NrdR is a bacterial transcriptional repressor that regulates ribonucleotide reductase genes.

Target sequence: MKCPYCSSPDSRVINSRPSDDGASIRRRRECLTCTRRFTTYERAQLEPLMVVKRSGVREAFNPDKLLRGLALASEKRPVEEAALRTFAYSFEDEVQGGEIPTEEIGRRAMTFLRPLDDVAYIRFASVYRDFDSLERFIEEIRGLKGHEDEAPKSDPA

Starting binder: MIPVQLGDRTIYVEEFEEDGDKYLRVFLSPDDEEPILIVQLGVSFEGFFFGDDNIVPEMIGNYLVLRRR

Predicted starting complex, target first:
């Protein structure tokens, strides 16, 4: 720990005790170089909900970014902005401090949009997924509609 | 143009190519002059959520265009 008075990295802990709320540890330190004493606090860093992209890259979930994509897909469509906002901000209560794949966020958003507006649904699917062919596009937009009993079976017929 | 059933609705999709890039056009009716969506194939648009300036969705009239600039 760098001394705030002389910048020496050498100090010793004299005393440690929990803070009043138990959320941090208060430590009294003495610099081994200048002998001055100072107090430090250690606390857990809260972990946000992490979005895991297909590439494996992780980013903190930002509900405003999801709301932006929903709003874009719904532009000039009869979809309530309040409903989009409520949905985008609902993830904080479901998954605290965990990880969620990008595809799961997209799947939940498409399930949310499907009963609201077909155009918004199709547009959002195109923003949130990538397609390398017409066949791939057809498969993706049909997947939610045909998944009621079929998802785990993988039976295309 | 390929009809695709989506619930109670049929949408119409066609592939086209421009300047060496492949795209889809999506219509609600085969007789419509304007699509509801044009999207570039083989491009990931999830970067829009992370500030990738090369992915700029654009609303043109009544349809959305997803392409890389």
């Amino acid at each position: 720990m760098k001394c705030p008075y002389c910048s020496s990295p050498d100090s010793r802990v004299i005393n440690s005790r929990p803070s009043d709320d138990g959320a941090s540890i208060r430590r009294r330190r003495e610099c081994l170089t200048c002998t001055r004493r100072f107090t430090t606090y250690e606390r857990a860093q809260l972990e946000p909900l992490m979005v895991v992209k297909r590439s494996g890259v992780r980013e903190a979930f930002n509900p405003d970014k999801l709301l932006r994509g929903l709003a874009l897909a719904s532009e000039k469509r009869p979809v309530e902005e309040a409903a989009l906002r409520t949905f985008a901000y609902s993830f904080e209560d479901e998954v605290q401090g965990g990880e969620i794949p990008t595809e799961e966020i997209g799947r939940r958003a498409m399930t949310f949009l499907r009963p609201l507006d077909d155009v918004a649904y199709i547009r959002f699917a195109s923003v949130y997924r990538d397609f390398d062919s017409l066949e791939r596009f057809i498969e993706e937009i049909r997947g939610l509609k045909g998944h009621e009993d079929e998802a785990p079976k993988s039976d295309p017929a | 143009m390929i009809p695709v059933q989506l619930g109670d609705r049929t949408i119409y999709v066609e592939e086209f190519e421009e300047d060496g890039d492949k795209y889809l056009r999506v219509f609600l009716s085969p007789d419509d002059e304007e699509p509801i969506l044009i999207v570039q194939l083989g491009v990931s648009f999830e970067g829009f959520f992370f500030g990738d300036d090369n992915i700029v969705p654009e609303m043109i009239g009544n349809y959305l265009v997803l392409r890389r600039r």

The site was a largely helical surface of NrdR. The minibinder's strands covered a hydrophobic patch around target Ile122, Leu134 and Phe137, while its long loop, after strand 4, lay near target Leu72 and Val127. All structures and outcomes here were computed, and may not describe real binding. Each design mutated the incumbent, the best binder so far, which was replaced only when bettered.

## Design 1: strands 2 and 6

I11M+L64D changed binder Ile11, which touched target Ile122, and Leu64, which lay against target Leu72 and Arg123. Predicted affinity fell. Met11 added contact with Asp118, but Asp64 lost Arg123 and sat near target Glu75. Replacing a hydrophobic contact with charge repulsion was the likelier cost.

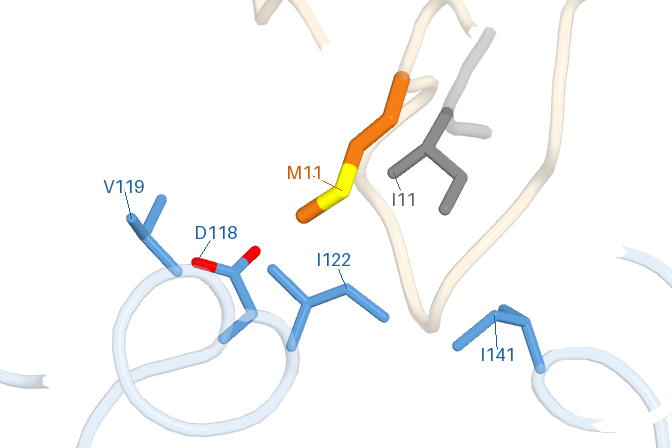
I11M near target Asp118 and Ile122, with the old side chain gray, the new one orange and target residues blue. The close-ups each come from a single predicted structure, whose polar contacts are dashed; a bond that most other predictions lack is treated as absent in the text.

## Design 2: mostly the C-terminal end

In G7S+M59S+N62L+L66Y, Gly7 had made little contact, while Met59 had touched target Glu75, Asn62's backbone had bonded to Arg123, and Leu66 had met Ser126 and Val127. The design underperformed in silico. The serines hydrogen-bonded to target Arg114 and Glu75, and Leu62 kept the backbone bond, but Tyr66 lost Ser126. Exposed hydrogen bonds may have been poor compensation for lost packing.

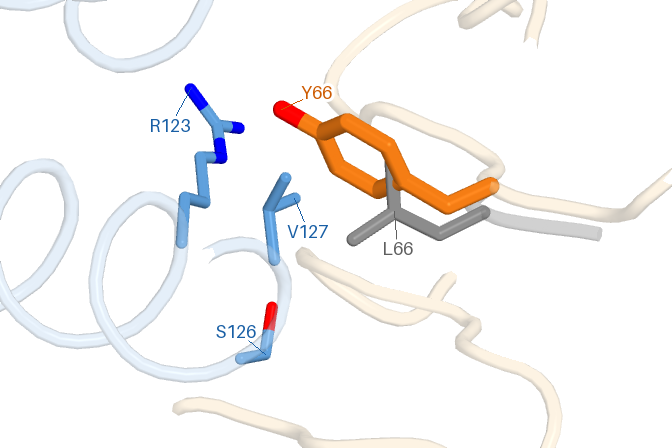
L66Y beside target Arg123, Ser126 and Val127.

## Design 3: loop phenylalanines

F45H+F50K replaced Phe45, which rested on target Val127, and Phe50, which touched target Lys53 and Glu59. Predicted affinity was essentially unchanged. His45 retained Val127, while Lys50 only grazed its neighbors, suggesting that Phe50 contributed little in this arrangement.

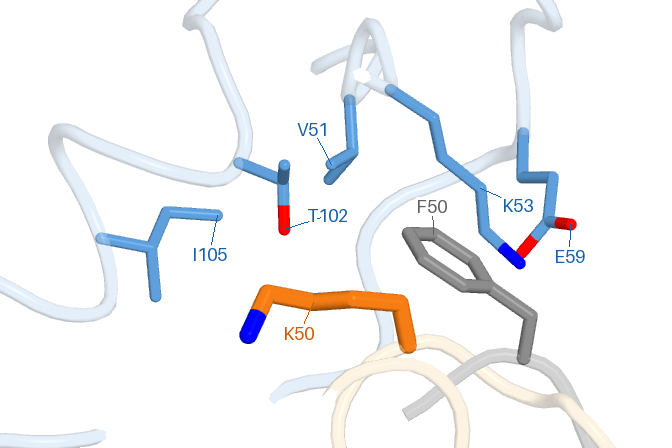
F50K near target Lys53 and Glu59, with the old binder superposed on the new pose.

## Design 4: the long loop and strand 6

S44D+E46D+F50Y+L66S altered the loosely engaged Ser44 and Glu46, along with Phe50 (against target Lys53 and Glu59) and Leu66 (against target Ser126 and Val127). The predicted effect was negative. Asp46 bonded to target Arg54's backbone and Tyr50 reached Phe61 and Lys65, but Asp44 approached target Asp130 and Ser66 disengaged. Repulsion and lost packing plausibly outweighed the gains.

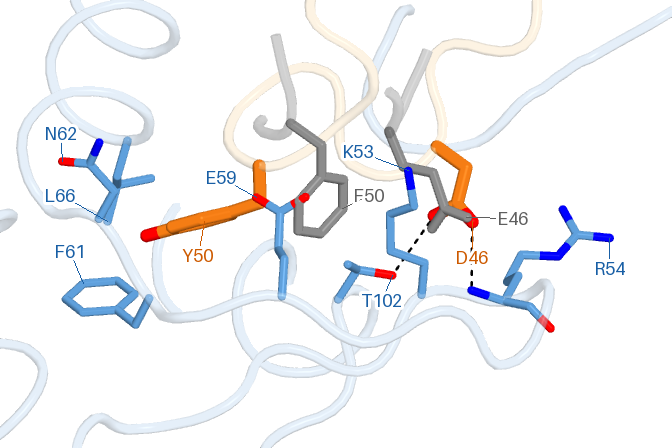
F50Y+E46D near target Arg54, Glu59 and Phe61, with the old binder superposed.

## Design 5: positions 36 and 44

Before I36E+S44T, Ile36 touched target Val119 and bonded through its backbone to Arg123, while Ser44 skimmed target Asp130. Predicted affinity decreased. Glu36 kept those contacts and added a salt bridge to Arg123, and Thr44 hydrogen-bonded to Asp130, so the contacts did not explain the loss.

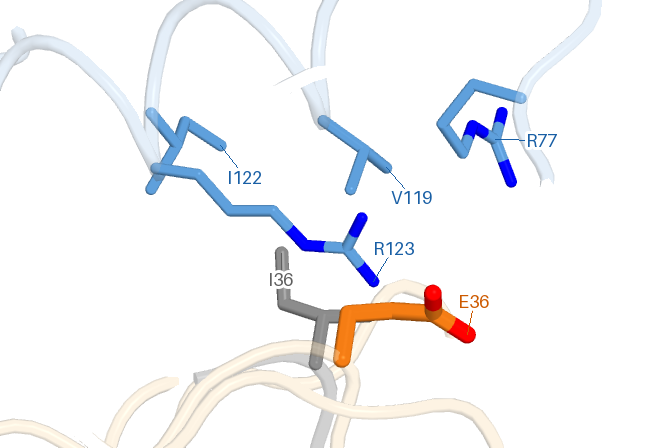
I36E beside target Val119 and Arg123.

## Design 6: across the sheet

L6F+V13M+G61L+L66A changed Leu6 (on target Tyr121, Ile122 and Ile141), Val13 (on Leu134 and Phe137), Gly61 (backbone-bonded to Lys76) and Leu66 (on Ser126 and Val127). Predicted affinity was lower. Phe6 and Met13 broadened their contacts, but Leu61 and Ala66 had no stable partners, and the binder's backbone bond to target Arg123 from position 62 disappeared. Loosening this edge probably dominated.

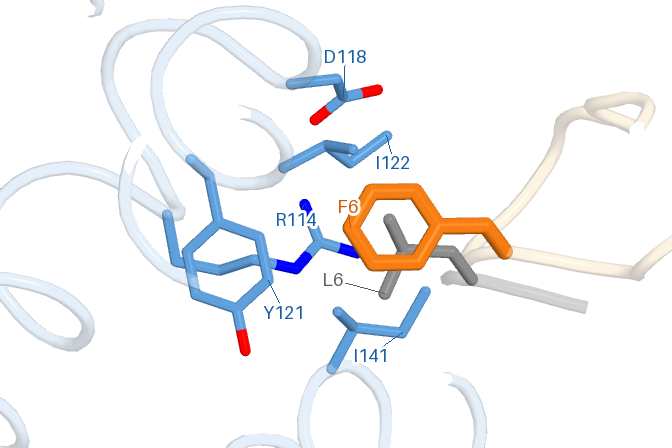
L6F among target Arg114, Asp118, Tyr121, Ile122 and Ile141.

## Design 7: strands 1 and 4

L6M+I36E replaced Leu6, in the target's Ile122 patch, and Ile36, beside target Val119 and Arg123. Predicted affinity held steady. Met6 added Asp118, and Glu36 again formed its salt bridge. Either S44T had been the liability in design 5, or Met6 here offset a cost of Glu36.

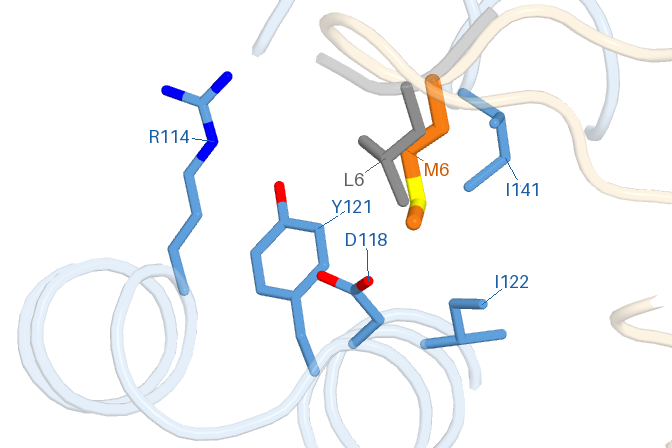
L6M near target Asp118, Tyr121, Ile122 and Ile141.

## Design 8: strand 4

I36R+V39I changed Ile36, on target Val119, and Val39, which scarcely reached target Ser126. Predicted affinity fell. Ile39 gained Val127 and Phe137, but Arg36 left Val119 and approached target Arg77. A positive charge probably suited this basic neighborhood poorly.

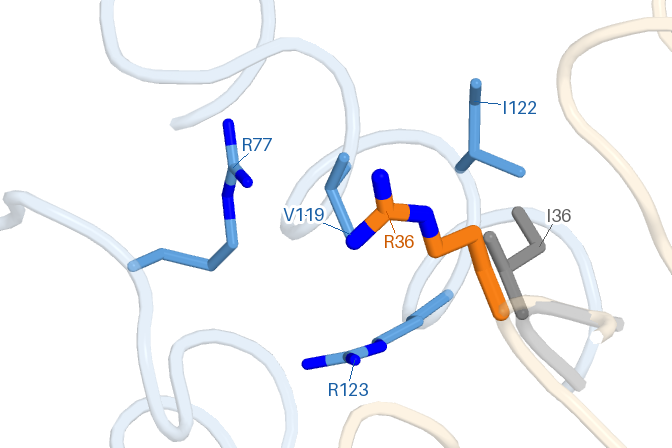
I36R near target Arg77, Val119 and Arg123.

## Design 9: the long loop and strand 5

F45T+E46D+F48Y+P57V replaced Phe45 (on target Val127), the weakly engaged Glu46, and Phe48 and Pro57 (both on target Leu72). Predicted affinity rose, making this the incumbent.

Thr45 hydrogen-bonded to target Val127 and Asp130, and Asp46 to Arg54 and Thr102. Tyr48 moved against target Lys65 and Ile105 and bonded to the target's Asn62 backbone, while Val57 covered Val127. Each new loop bond involved a backbone atom, which may have fixed the loop more precisely, although no mutation could be credited alone.

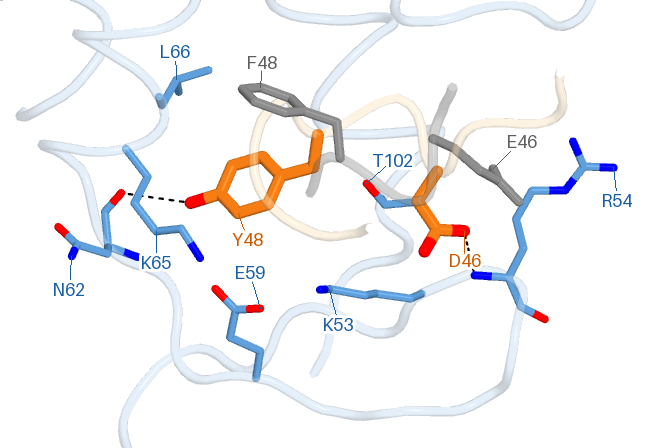
F48Y+E46D near target Arg54, Asn62, Lys65 and Thr102, with the old binder superposed.

## Design 10: positions 43, 48, 49 and 64

V43R+Y48I+F49Y+L64D changed the peripheral Val43, Tyr48 (against target Asn62, Lys65 and Ile105), Phe49 (on target Gly69, Phe124 and Val127) and Leu64 (on target Leu72 and Arg123). Predicted affinity decreased sharply. Ile48 shifted to Thr102 and Tyr128, and Tyr49 took over the bond to target Asn62, abandoning its hydrophobic site. Arg43 stayed peripheral and Asp64 lost all steady contact. The reshuffled loop and the loss of Leu64 probably both hurt.

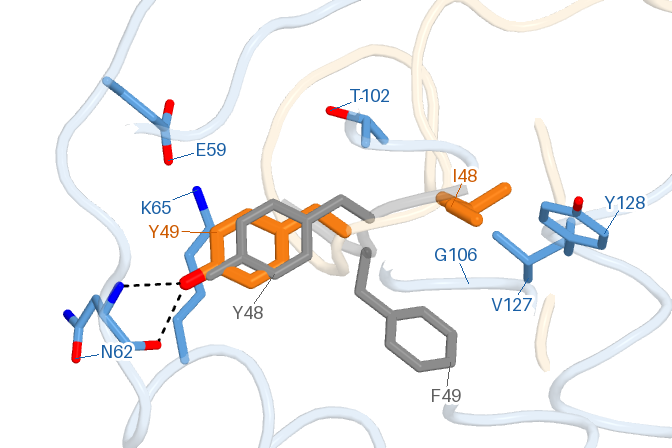
Y48I+F49Y near target Asn62, Lys65, Thr102 and Tyr128.

## Design 11: strands 3 and 4

L24V+V39F shortened Leu24, which touched target Leu134 and Phe137, and enlarged Val39, which had no stable partner. The pair outperformed the incumbent in silico and was carried forward. Val24 kept its contacts, while Phe39 reached target Ser126, Phe131 and Phe137. The ring seemingly filled a vacant space beside the target's aromatics, perhaps with room made by the smaller Val24.

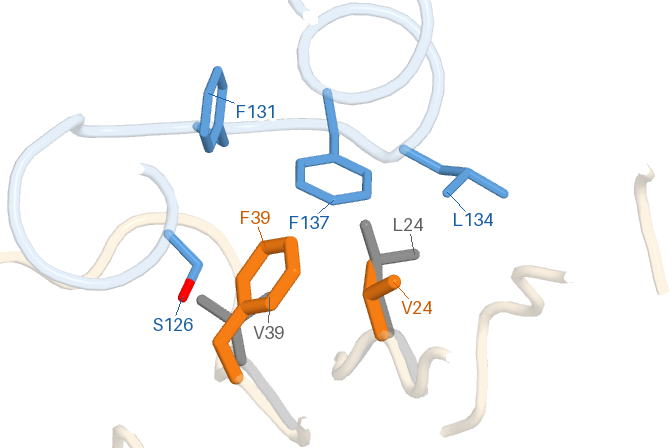
L24V+V39F against target Ser126, Phe131, Leu134 and Phe137.

## Design 12: positions 7 and 44

G7R+S44E replaced Gly7, which had no steady contact, and Ser44, which leaned on target Asp130. The predicted effect was neutral. Arg7 formed a salt bridge with target Asp118 and bonded to Arg114's backbone, but also neared that residue's positive charge. Binder Arg9 lost its packing against Asp118, and Glu44 made little contact. Gains and losses apparently cancelled.

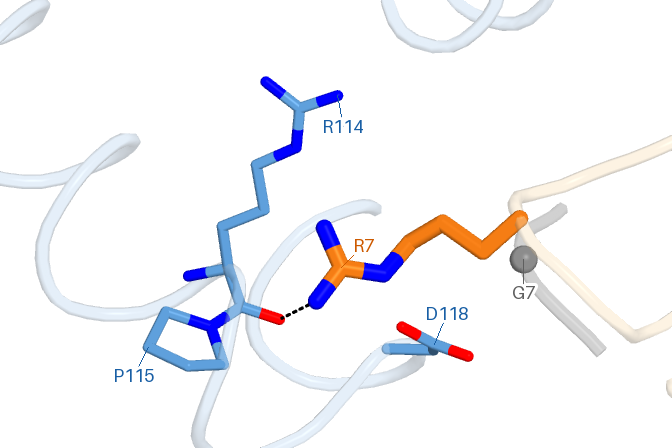
G7R beside target Arg114, Pro115 and Asp118.

## Design 13: positions 47 and 49

In G47P+F49A, Gly47 had only brushed target Lys53, whereas Phe49 had covered target Gly69, Leu72, Phe124 and Val127. Predicted affinity increased, and this became the incumbent.

Pro47 nestled against target Thr102, Gly106, Phe124 and Tyr128. Ala49 made little contact, but binder Phe50 now occupied the surface Phe49 had covered. Proline probably added packing while stiffening the loop, and the neighboring ring may have made Phe49 dispensable.

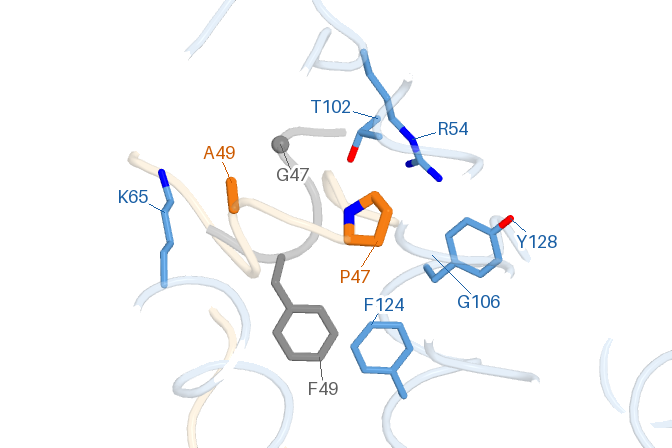
G47P+F49A near target Lys65, Thr102, Phe124 and Tyr128, with the old binder superposed.

## Design 14: strand 2 and the long loop

E17V+G42K+S44E+P47V changed the noncontacting Glu17, Gly42 (backbone-bonded to target Phe131), Ser44 (bonded to target Arg54) and Pro47 (between target Thr102 and Tyr128). Predicted affinity was far lower. Val17 stayed clear and Lys42 kept the backbone bond, but Glu44 lost Arg54, Val47 lost Phe124, and binder Thr45 lost its backbone bond to target Val127. Replacing both glycine and proline may have disturbed the loop's shape.

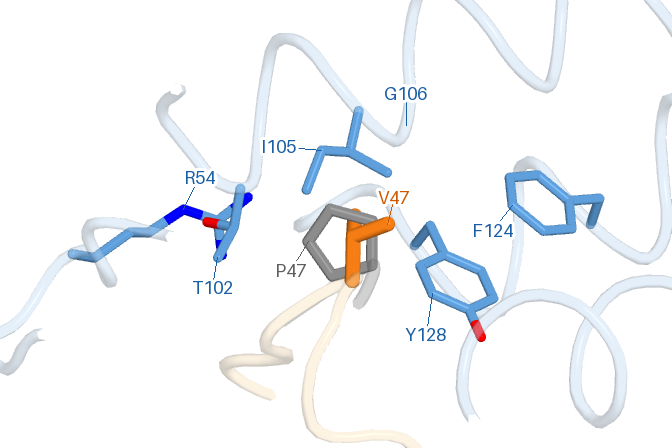
P47V among target Thr102, Gly106, Phe124 and Tyr128.

## Design 15: positions 45 and 50

T45E+F50I replaced Thr45, bonded to target Arg54 and Val127, and Phe50, on target Gly69, Leu72, Phe124 and Val127. The predicted effect was strongly negative. Glu45 lost the Arg54 bond, and Ile50 reached neither Leu72 nor Phe124. Phe50 had seemed expendable in design 3, but with Phe49 gone its ring was probably needed.

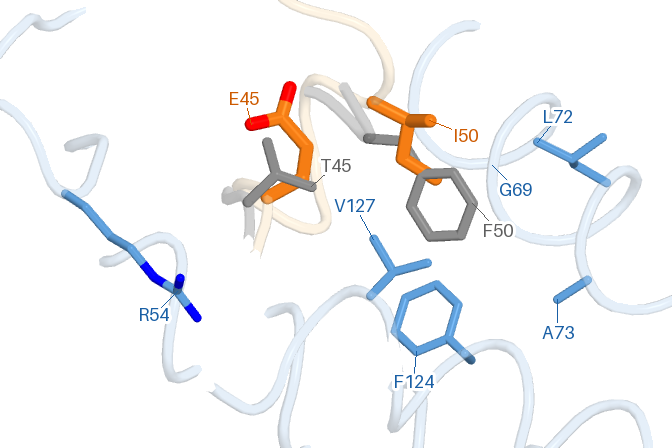
F50I+T45E near target Arg54, Leu72, Phe124 and Val127.

## Design 16: positions 7 and 44 again

G7R+S44E was applied to the newer incumbent, where Gly7 remained unengaged but Ser44 both touched target Asp130 and bonded to Arg54. This time predicted affinity fell. Arg7 behaved much as before, while Glu44 gave up the Arg54 bond and binder Thr45 lost its backbone-to-backbone bond with target Val127. The rearranged loop seemingly had more to lose.

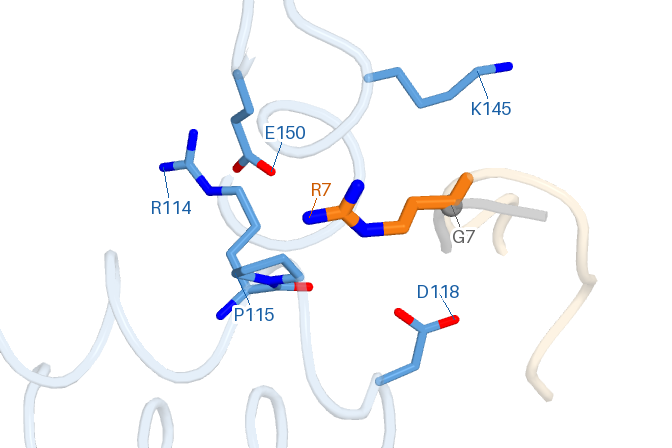
G7R near target Arg114 and Asp118.

## Design 17: positions 2 and 62

I2E+N62W replaced Ile2, on target Ile138, and binder Asn62, which hydrogen-bonded to target Lys76 and, through its backbone, to Arg123. It underperformed in silico. Glu2 exchanged hydrophobic contact for a salt bridge with target Arg142, and Trp62 lay against Lys76 without the hydrogen bond. Either trade could have been responsible.

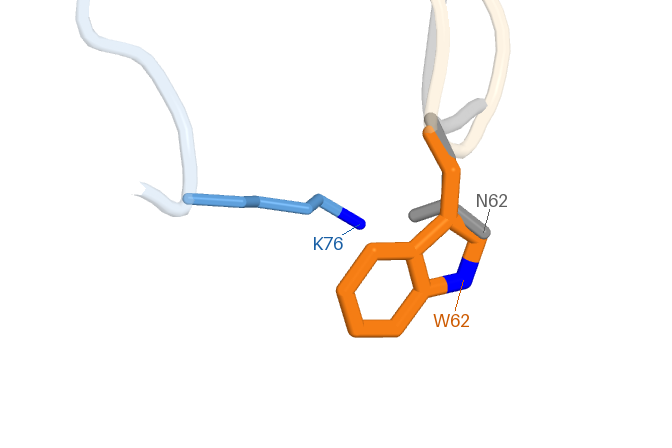
N62W beside target Lys76.

## What the target wants

Design 13 was the best overall, with far higher predicted affinity than the start and a confidently modelled interface. It carried L24V+V39F+F45T+E46D+G47P+F48Y+F49A+P57V.

Final binder: MIPVQLGDRTIYVEEFEEDGDKYVRVFLSPDDEEPILIFQLGVSTDPYAFGDDNIVVEMIGNYLVLRRR

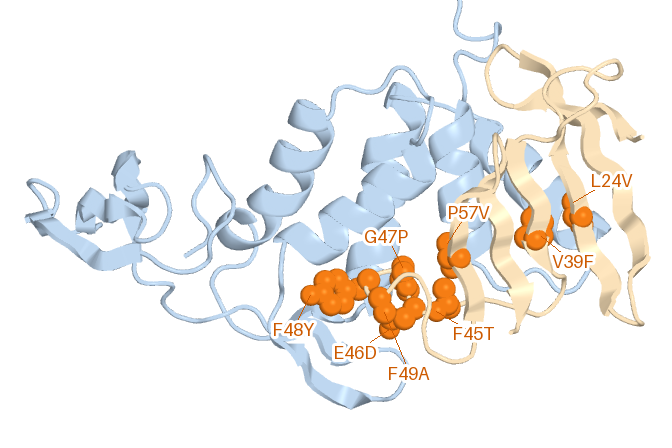
The final complex, with the target pale blue, the binder pale orange and side chains that differ from the start as orange spheres.

The predictions favored a hydrophobic sheet face. Binder Ile2, Val4, Leu6, Val13, Val24 and Val26 covered the target's patch from Ile122 to Ile141, with aromatic Phe39 against Phe131 and Phe137. Val57, Leu64 and Leu66 extended the coverage to target Leu72 and Val127.

In the long loop, they favored glycine at 42 and small polar residues at 44 to 46, hydrogen-bonding to target Arg54, Thr102, Val127 and Phe131. Beyond these came Pro47 against target Tyr128, Tyr48 reaching the target's Asn62 backbone, and an aromatic ring, here Phe50, over target Leu72 and Phe124.

They disfavored designs with aspartate at 64, arginine at 36, small residues at 66 or, once the loop had rearranged, acids at 44 or 45, although all these came with other mutations. New salt bridges at the rim never accompanied a predicted gain; closer packing and a well-anchored loop did.